Interviewer: The target is a methyltransferase family protein from Methylovirgula ligni: MKFQELPESERAALKERARNETLIELWKEIPASSSQGWNDRAALAAEMLGDVRSVTDIGCGAMALERYLPHATYVPVDCVQRDARTIVVDLNREPAPETGTDAATLLGVLEYIHDVPKLLADLARAYRVILVTYNQAEDRQSAEGVTRDTWVNSFTRDQLGDVFEQSGLHIVRRESLGTQTLWLLRSQTAAL

The starting minibinder is: MEEELRKLVKIYERIMAEGDDENARKYRALKVMLIKYLAAKEAGADEEDVRELLEIIFEGVEAYARGGSVEEFRRLVRRNNEVYLRAIEKLARQ

Co-folded model of the target and the binder:
Amino acid sequence: MKFQELPESERAALKERARNETLIELWKEIPASSSQGWNDRAALAAEMLGDVRSVTDIGCGAMALERYLPHATYVPVDCVQRDARTIVVDLNREPAPETGTDAATLLGVLEYIHDVPKLLADLARAYRVILVTYNQAEDRQSAEGVTRDTWVNSFTRDQLGDVFEQSGLHIVRRESLGTQTLWLLRSQTAAL
Amino acid sequence: MEEELRKLVKIYERIMAEGDDENARKYRALKVMLIKYLAAKEAGADEEDVRELLEIIFEGVEAYARGGSVEEFRRLVRRNNEVYLRAIEKLARQ
Repeated sequence: MKFQELPESERAALKERARNETLIELWKEIPASSSQGWNDRAALAAEMLGDVRSVTDIGCGAMALERYLPHATYVPVDCVQRDARTIVVDLNREPAPETGTDAATLLGVLEYIHDVPKLLADLARAYRVILVTYNQAEDRQSAEGVTRDTWVNSFTRDQLGDVFEQSGLHIVRRESLGTQTLWLLRSQTAAL
Repeated sequence: MEEELRKLVKIYERIMAEGDDENARKYRALKVMLIKYLAAKEAGADEEDVRELLEIIFEGVEAYARGGSVEEFRRLVRRNNEVYLRAIEKLARQ
């Protein structure tokens, strides 16, 4: 991905487009070698998921998470076809993916979603365990590797907690990683 | 079987263009199950497990034709995933 390489004015123009659509072209050029931060995030996410036997990786990108889940079934979802397994979904235009796995992860995804409460409520009905990352409003001035120019929402820690509760999700565990917080959530509405 | 996946993808895209959210969810479920079937078959999974994955897909096709509910498709996808998990666990033991 080349987003950080763009001029400030071009990034601002992309931010304006992001308010109304998913910037699919921005995501087509994800580097094969993830940054150390992406691997650290994936490793922590896998640790937080524990012994979960099946995971849907929503917004999978280069699929860094899969390496840390060698004995779980892995279902990649992205707005770009990453490989033959990828279920292609634009979360801002299509229903949330329901794949039958125990868990779903959204690593570096929520900041780009136009209707976060709706997405989370849909996921809560489909998955028993949900793990998300988010760059909370309190911490955004120091965010690295991702810019605020294309993020389309800005929840504080407390606001995001309220959104989880209102969406049928119970907070099980919270961990910080740089400017991001990882939230392990348990569904209150899934029929398991 | 790649041919069947291509057909499902084309049908799904047409349904999404028409704004039919409920049927799009059903077709997505069929696509998910077909991808898992192909992945299990490619990996060399046990013949009975591969057959069971395929049977669930046909149940889904039948359910779609008779107007089955989204909830019915959620149950099919869960069954598909349980068979897939079993198939992969057997391979890991070999």

All structures and binding outcomes here are computed predictions, not measurements.

The first trial changes binder Arg74 to Asn. This helix 4 arginine forms a salt bridge with target Glu98, though it also lies near positively charged target Arg125. What happens?

Designer: The predicted effect is negative, with no reliable placement for the binder. Short, neutral asparagine probably cannot replace the charge pairing. The starting design remains the reference, our best so far.

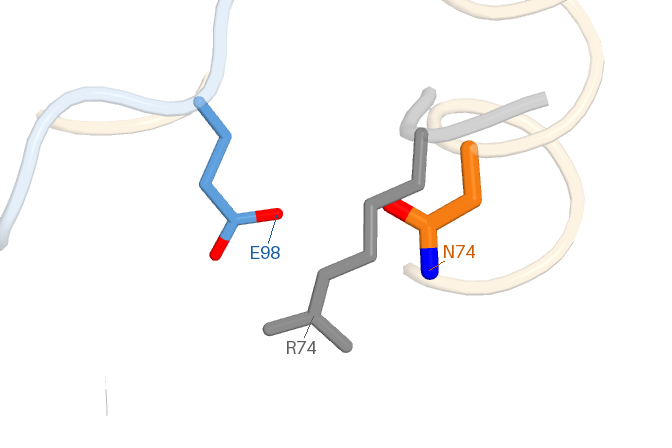
Arg74 to Asn is overlaid on the reference near target Glu98, with the old side chain gray, the new one orange and the target blue. Each close-up shows one of several predicted models, with close polar atoms joined by dashes; the description keeps to bonds found in a majority of the models.

Interviewer: Next come Arg25 to Leu in helix 2 and Asn81 to Asp in helix 4. Arg25 rests on target Pro95 and pairs with target Glu98 and Asp122. Asn81 hydrogen-bonds to target Ser54 and the Gly100 backbone.

Designer: Their predicted effect is negative, and the docking is uncertain. Leucine gives up the salt bridges, while aspartate loses a hydrogen-bond donor and adds charge. Either could be responsible.

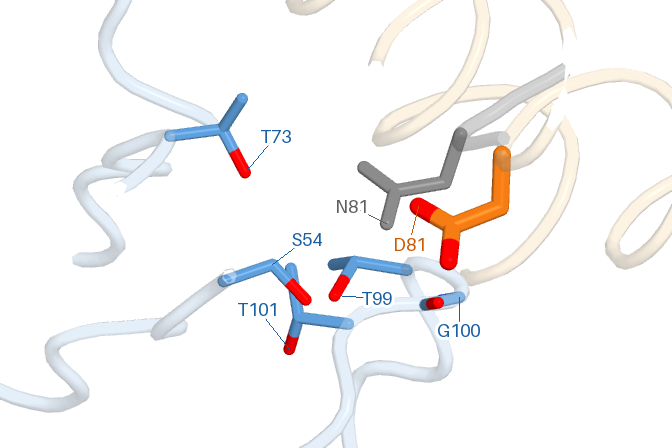
Asn81 to Asp is overlaid on the reference beside target Ser54, Gly100 and Thr101.

Interviewer: What about Lys36 to Leu with Arg78 to Met? Lys36, in helix 2, hydrogen-bonds to the target's Thr99 backbone. Arg78, in helix 4, only grazes target Gly100, Arg125, Ala126 and Leu192.

Designer: The pair has a negative predicted effect and yields no trustworthy complex. Leucine's side chain cannot make that hydrogen bond, which may matter, but methionine's share is unknown.

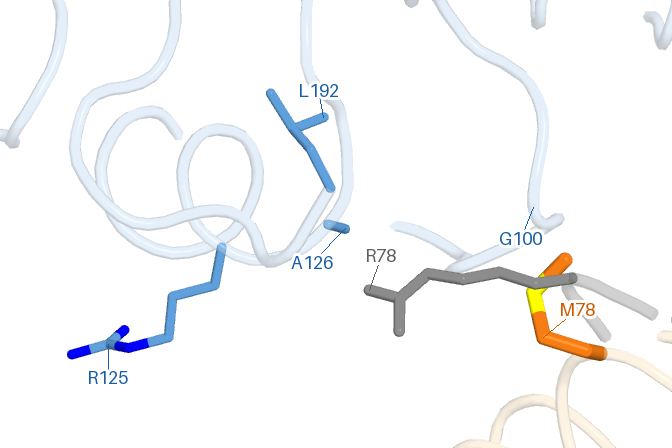
Arg78 to Met is shown with target Gly100, Arg125, Ala126 and Leu192.

Interviewer: Take Met16 to Leu and Val77 to Asp. Met16, in helix 1, lies against target Glu94 and Pro95, and Val77, in helix 4, against target Thr99.

Designer: The prediction is negative, with the binding mode unresolved. Aspartate may be repelled by nearby target Glu98, and branched leucine may fit less well than flexible methionine.

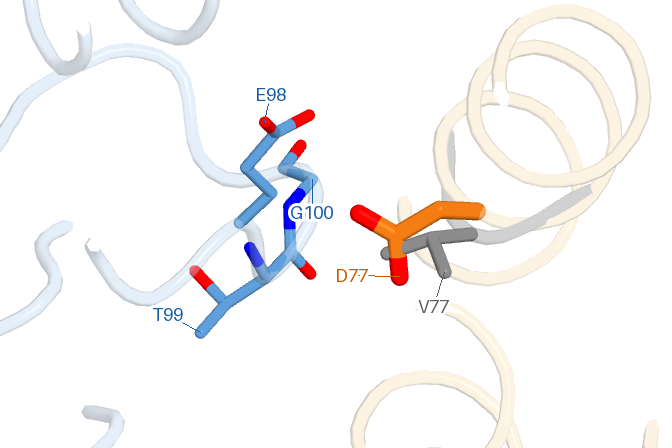
Val77 to Asp is overlaid on the reference near target Glu98, Thr99 and Gly100.

Interviewer: And Arg28 to Phe with Arg74 to Lys? Arg28, in helix 2, touches the target's Val89, Pro95 and Pro97, pairs with its Glu94, and hydrogen-bonds to its backbone at Pro95 and Ala96. Arg74 pairs with target Glu98.

Designer: Together they have a negative predicted effect, leaving no dependable arrangement. Phenylalanine cannot donate those hydrogen bonds, a plausible cost. Lysine keeps its charge, but we cannot judge it separately.

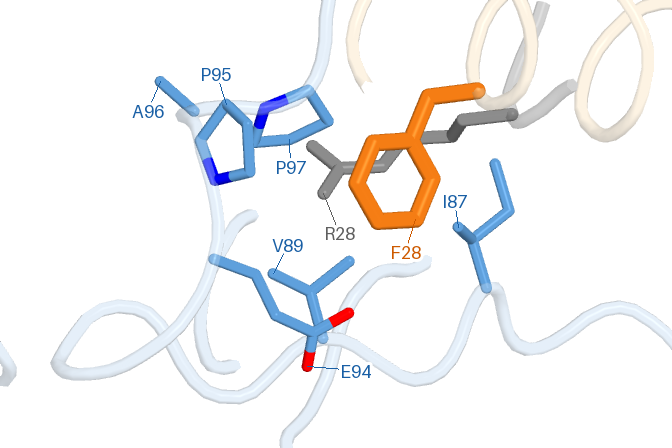
Arg28 to Phe is shown with target Val89, Glu94, Pro95, Ala96 and Pro97.

Interviewer: How does Arg25 to Lys fare alone, at the position pairing with target Glu98 and Asp122?

Designer: Its predicted effect is negative, and the binder finds no convincing position. Since the leucine variant also falls short, arginine's reach and broad charged tip seem to matter beyond charge alone.

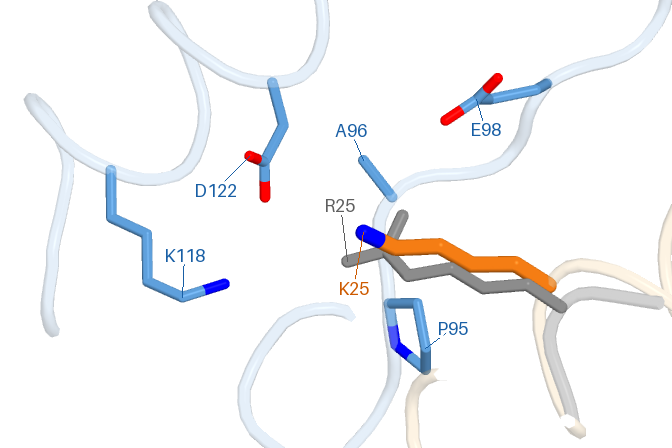
Arg25 to Lys is overlaid on the reference near target Pro95, Glu98 and Asp122.

Interviewer: Now Lys31 to Ala and Glu89 to Gly. Lys31, in helix 2, brushes target Val88, while Glu89, in helix 4, forms a salt bridge with target Arg53.

Designer: This comes out negative in the prediction, with the placement in doubt. Glycine removes the salt bridge and may loosen the helix, though losing the lysine could also contribute.

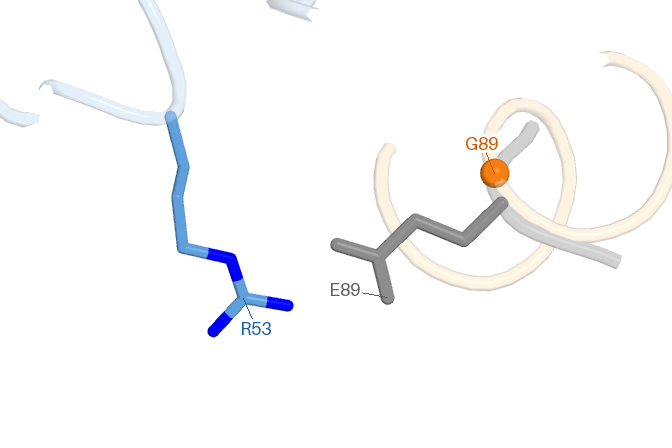
Glu89 to Gly is overlaid on the reference beside target Arg53.

Interviewer: Consider Ile35 to Met with Arg74 to Leu. Ile35, in helix 2, leans on target Arg85, and Arg74 has its bridge to target Glu98.

Designer: The predicted effect is negative, without a credible complex. Every replacement of Arg74 accompanies a setback, which suggests keeping it, although only asparagine is tested alone.

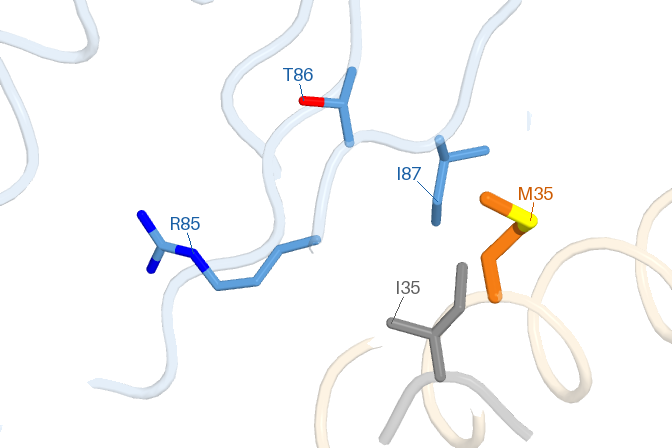
Ile35 to Met is shown with target Arg85, Thr86 and Ile87.

Interviewer: What of Val32 to Leu and Leu85 to Met? Val32, in helix 2, sits against target Ile87 and Thr99, and Leu85, in helix 4, against target Arg53.

Designer: A negative effect is predicted, and the docking stays unsettled. Both remain hydrophobic, so the contacts offer no clear explanation. Perhaps leucine crowds the space that valine fills.

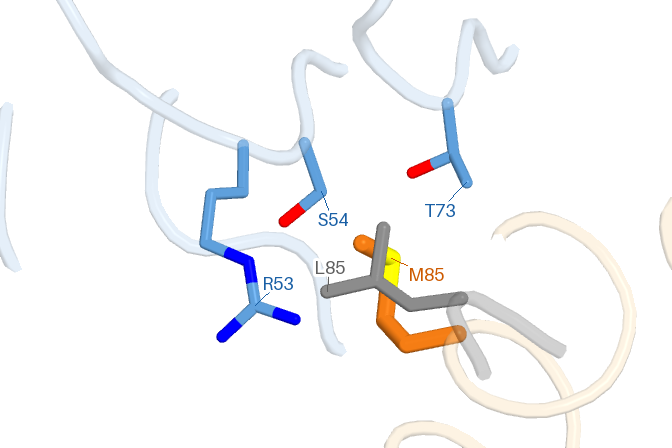
Leu85 to Met is overlaid on the reference near target Arg53, Ser54 and Thr73.

Interviewer: Next are Lys36 to Tyr and Asn81 to Phe. Lys36 bonds to the target's Thr99 backbone, and Asn81 to its Ser54 and Gly100 while touching its Thr101.

Designer: The predicted effect is large and positive, making this the reference. Tyr36 keeps the backbone hydrogen bond, as leucine could not, and packs against target Val75 and Thr99. Phe81 trades hydrogen bonds for coverage of target Ser54, Thr73, Gly100 and Thr101. Broad rings probably suit this patch of small, uncharged residues, though the credit cannot be divided.

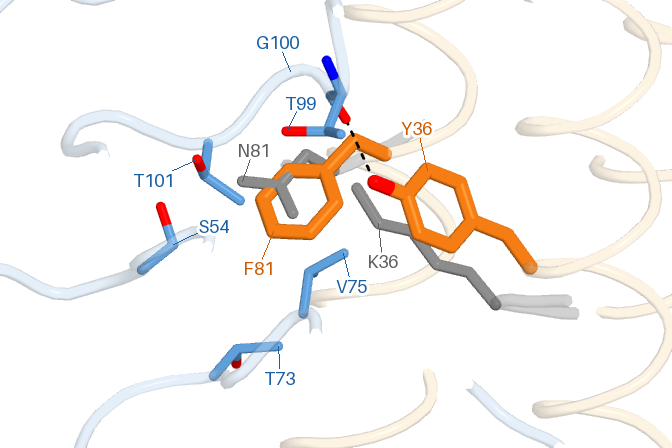
Asn81 to Phe and Lys36 to Tyr are shown with target Ser54, Thr73, Val75, Thr99, Gly100 and Thr101.

Interviewer: Then Ala24 to Leu and Phe81 to Thr? Ala24, in helix 2, now touches target Pro95, and Phe81 covers the patch you describe.

Designer: Here the predicted effect is strongly negative, with no reliable fit, so the reference stands. Threonine, like asparagine and aspartate, probably covers too little of the patch. Leucine might also crowd the proline.

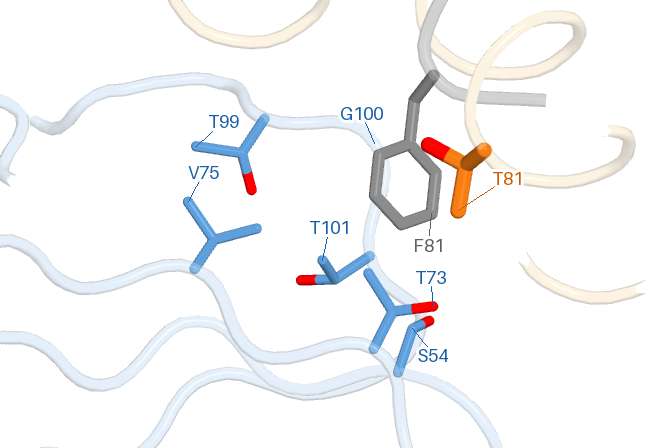
Phe81 to Thr is shown with target Ser54, Thr73, Gly100 and Thr101.

Interviewer: How about Ile35 to Val with Arg78 to Lys? In the reference, Ile35 only skims target Arg85, Thr86 and Ile87, and Arg78 rests on target Leu192.

Designer: The pair's predicted effect is positive, and both carry forward. Val35 settles against target Arg85 and Ile87, and Lys78 against target Gly100. Smaller side chains may let the helices sit closer, consistent with the setback involving the longer Met35, but neither substitution is isolated.

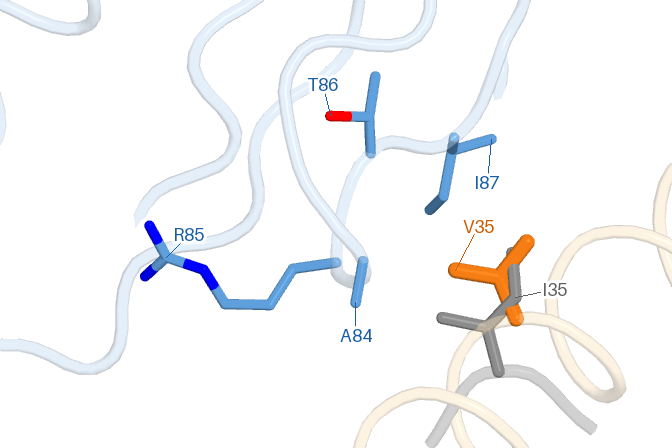
Ile35 to Val is shown with target Ala84, Arg85, Thr86 and Ile87.

Interviewer: What does Arg28 to Gln do? Arg28 now touches the target's Pro95 and Pro97, bonds to its backbone at Pro95 and Ala96, and pairs with its Glu98.

Designer: It has a positive predicted effect and joins the reference. Gln28 retains the hydrogen bond to Pro95 and the packing against Pro97, but loses the salt bridge. Alongside the phenylalanine result, this suggests that a donor matters more here than charge. The contacts don't explain why glutamine does better than arginine.

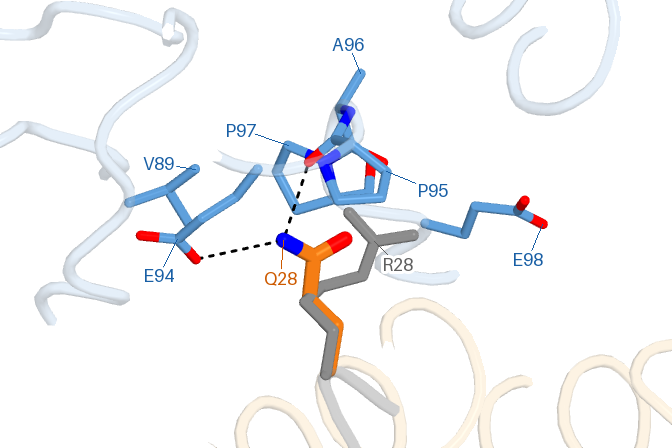
Arg28 to Gln is shown with target Pro95, Ala96, Pro97 and Glu98.

Interviewer: And Asp21 to Glu? This helix 2 aspartate makes only glancing contact with target Pro95 and Lys118.

Designer: The predicted effect is neutral, so Asp21 stays. Glutamate forms a salt bridge with target Lys118 but also approaches target Asp122, and attraction and repulsion may cancel.

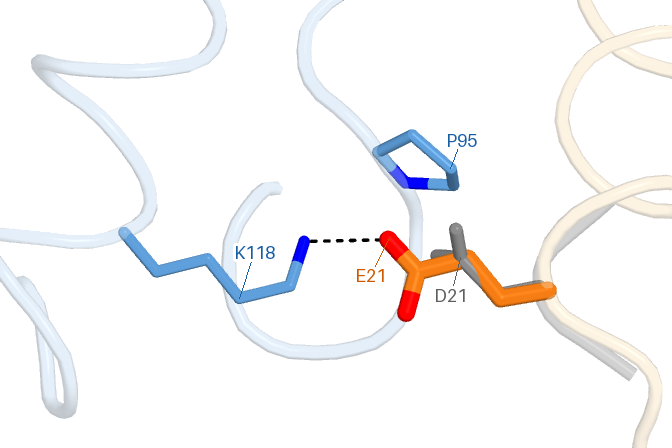
Asp21 to Glu is shown with target Pro95 and Lys118.

Interviewer: Now Ala29 to Lys with Leu85 to Ala. Ala29, in helix 2, has no lasting target contact, while Leu85 currently touches target Thr73.

Designer: The prediction is positive, and both enter the reference. Lys29 forms a salt bridge with target Glu98, Ala85 still touches target Thr73, and binder Glu13 gains a bridge to target Arg93. The added charge pairing may help, as may reduced bulk at position 85.

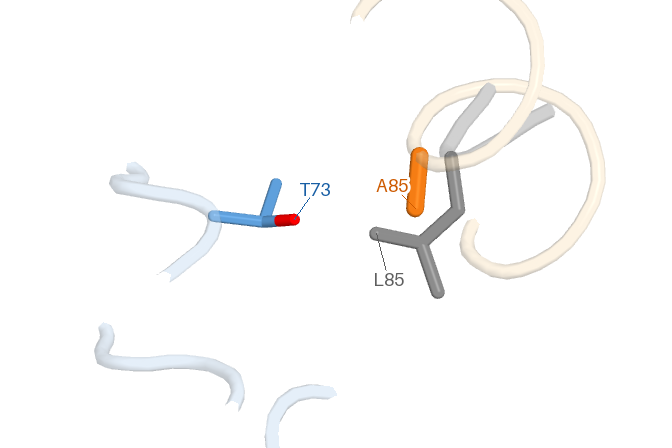
Leu85 to Ala is shown beside target Thr73.

Interviewer: Which design is best overall?

Designer: This last one, predicted to be far better than the start, with a confidently modelled interface: MEEELRKLVKIYERIMAEGDDENARKYQKLKVMLVYYLAAKEAGADEEDVRELLEIIFEGVEAYARGGSVEEFRRLVKRNFEVYARAIEKLARQ

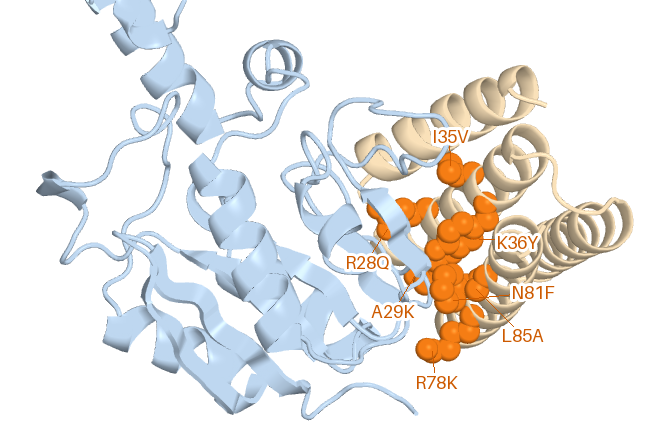
The final complex shows the target in pale blue, the binder in pale orange and the substituted side chains as orange spheres.

Interviewer: What does this target want from a binder?

Designer: The predictions favor aromatic side chains at binder positions 36 and 81, covering the target surface around Thr73, Val75 and Thr99 to Thr101, with position 36 also bonding to the backbone. They favor Arg25 facing target Asp122, Lys29 and Arg74 facing target Glu98, and glutamine at 28 bonding to the target's Pro95 backbone. Compact side chains appear to suit the rest: valines at 32 and 35 against target Ile87, valine at 77 against target Thr99, and alanine at 85.

The predictions discourage replacing Arg25 or Arg74. More tentatively, because the evidence comes from paired substitutions, they argue against small polar residues at 81, an acid at 77, side chains unable to hydrogen-bond at 28 or 36, and extra bulk at 24, 32 or 35.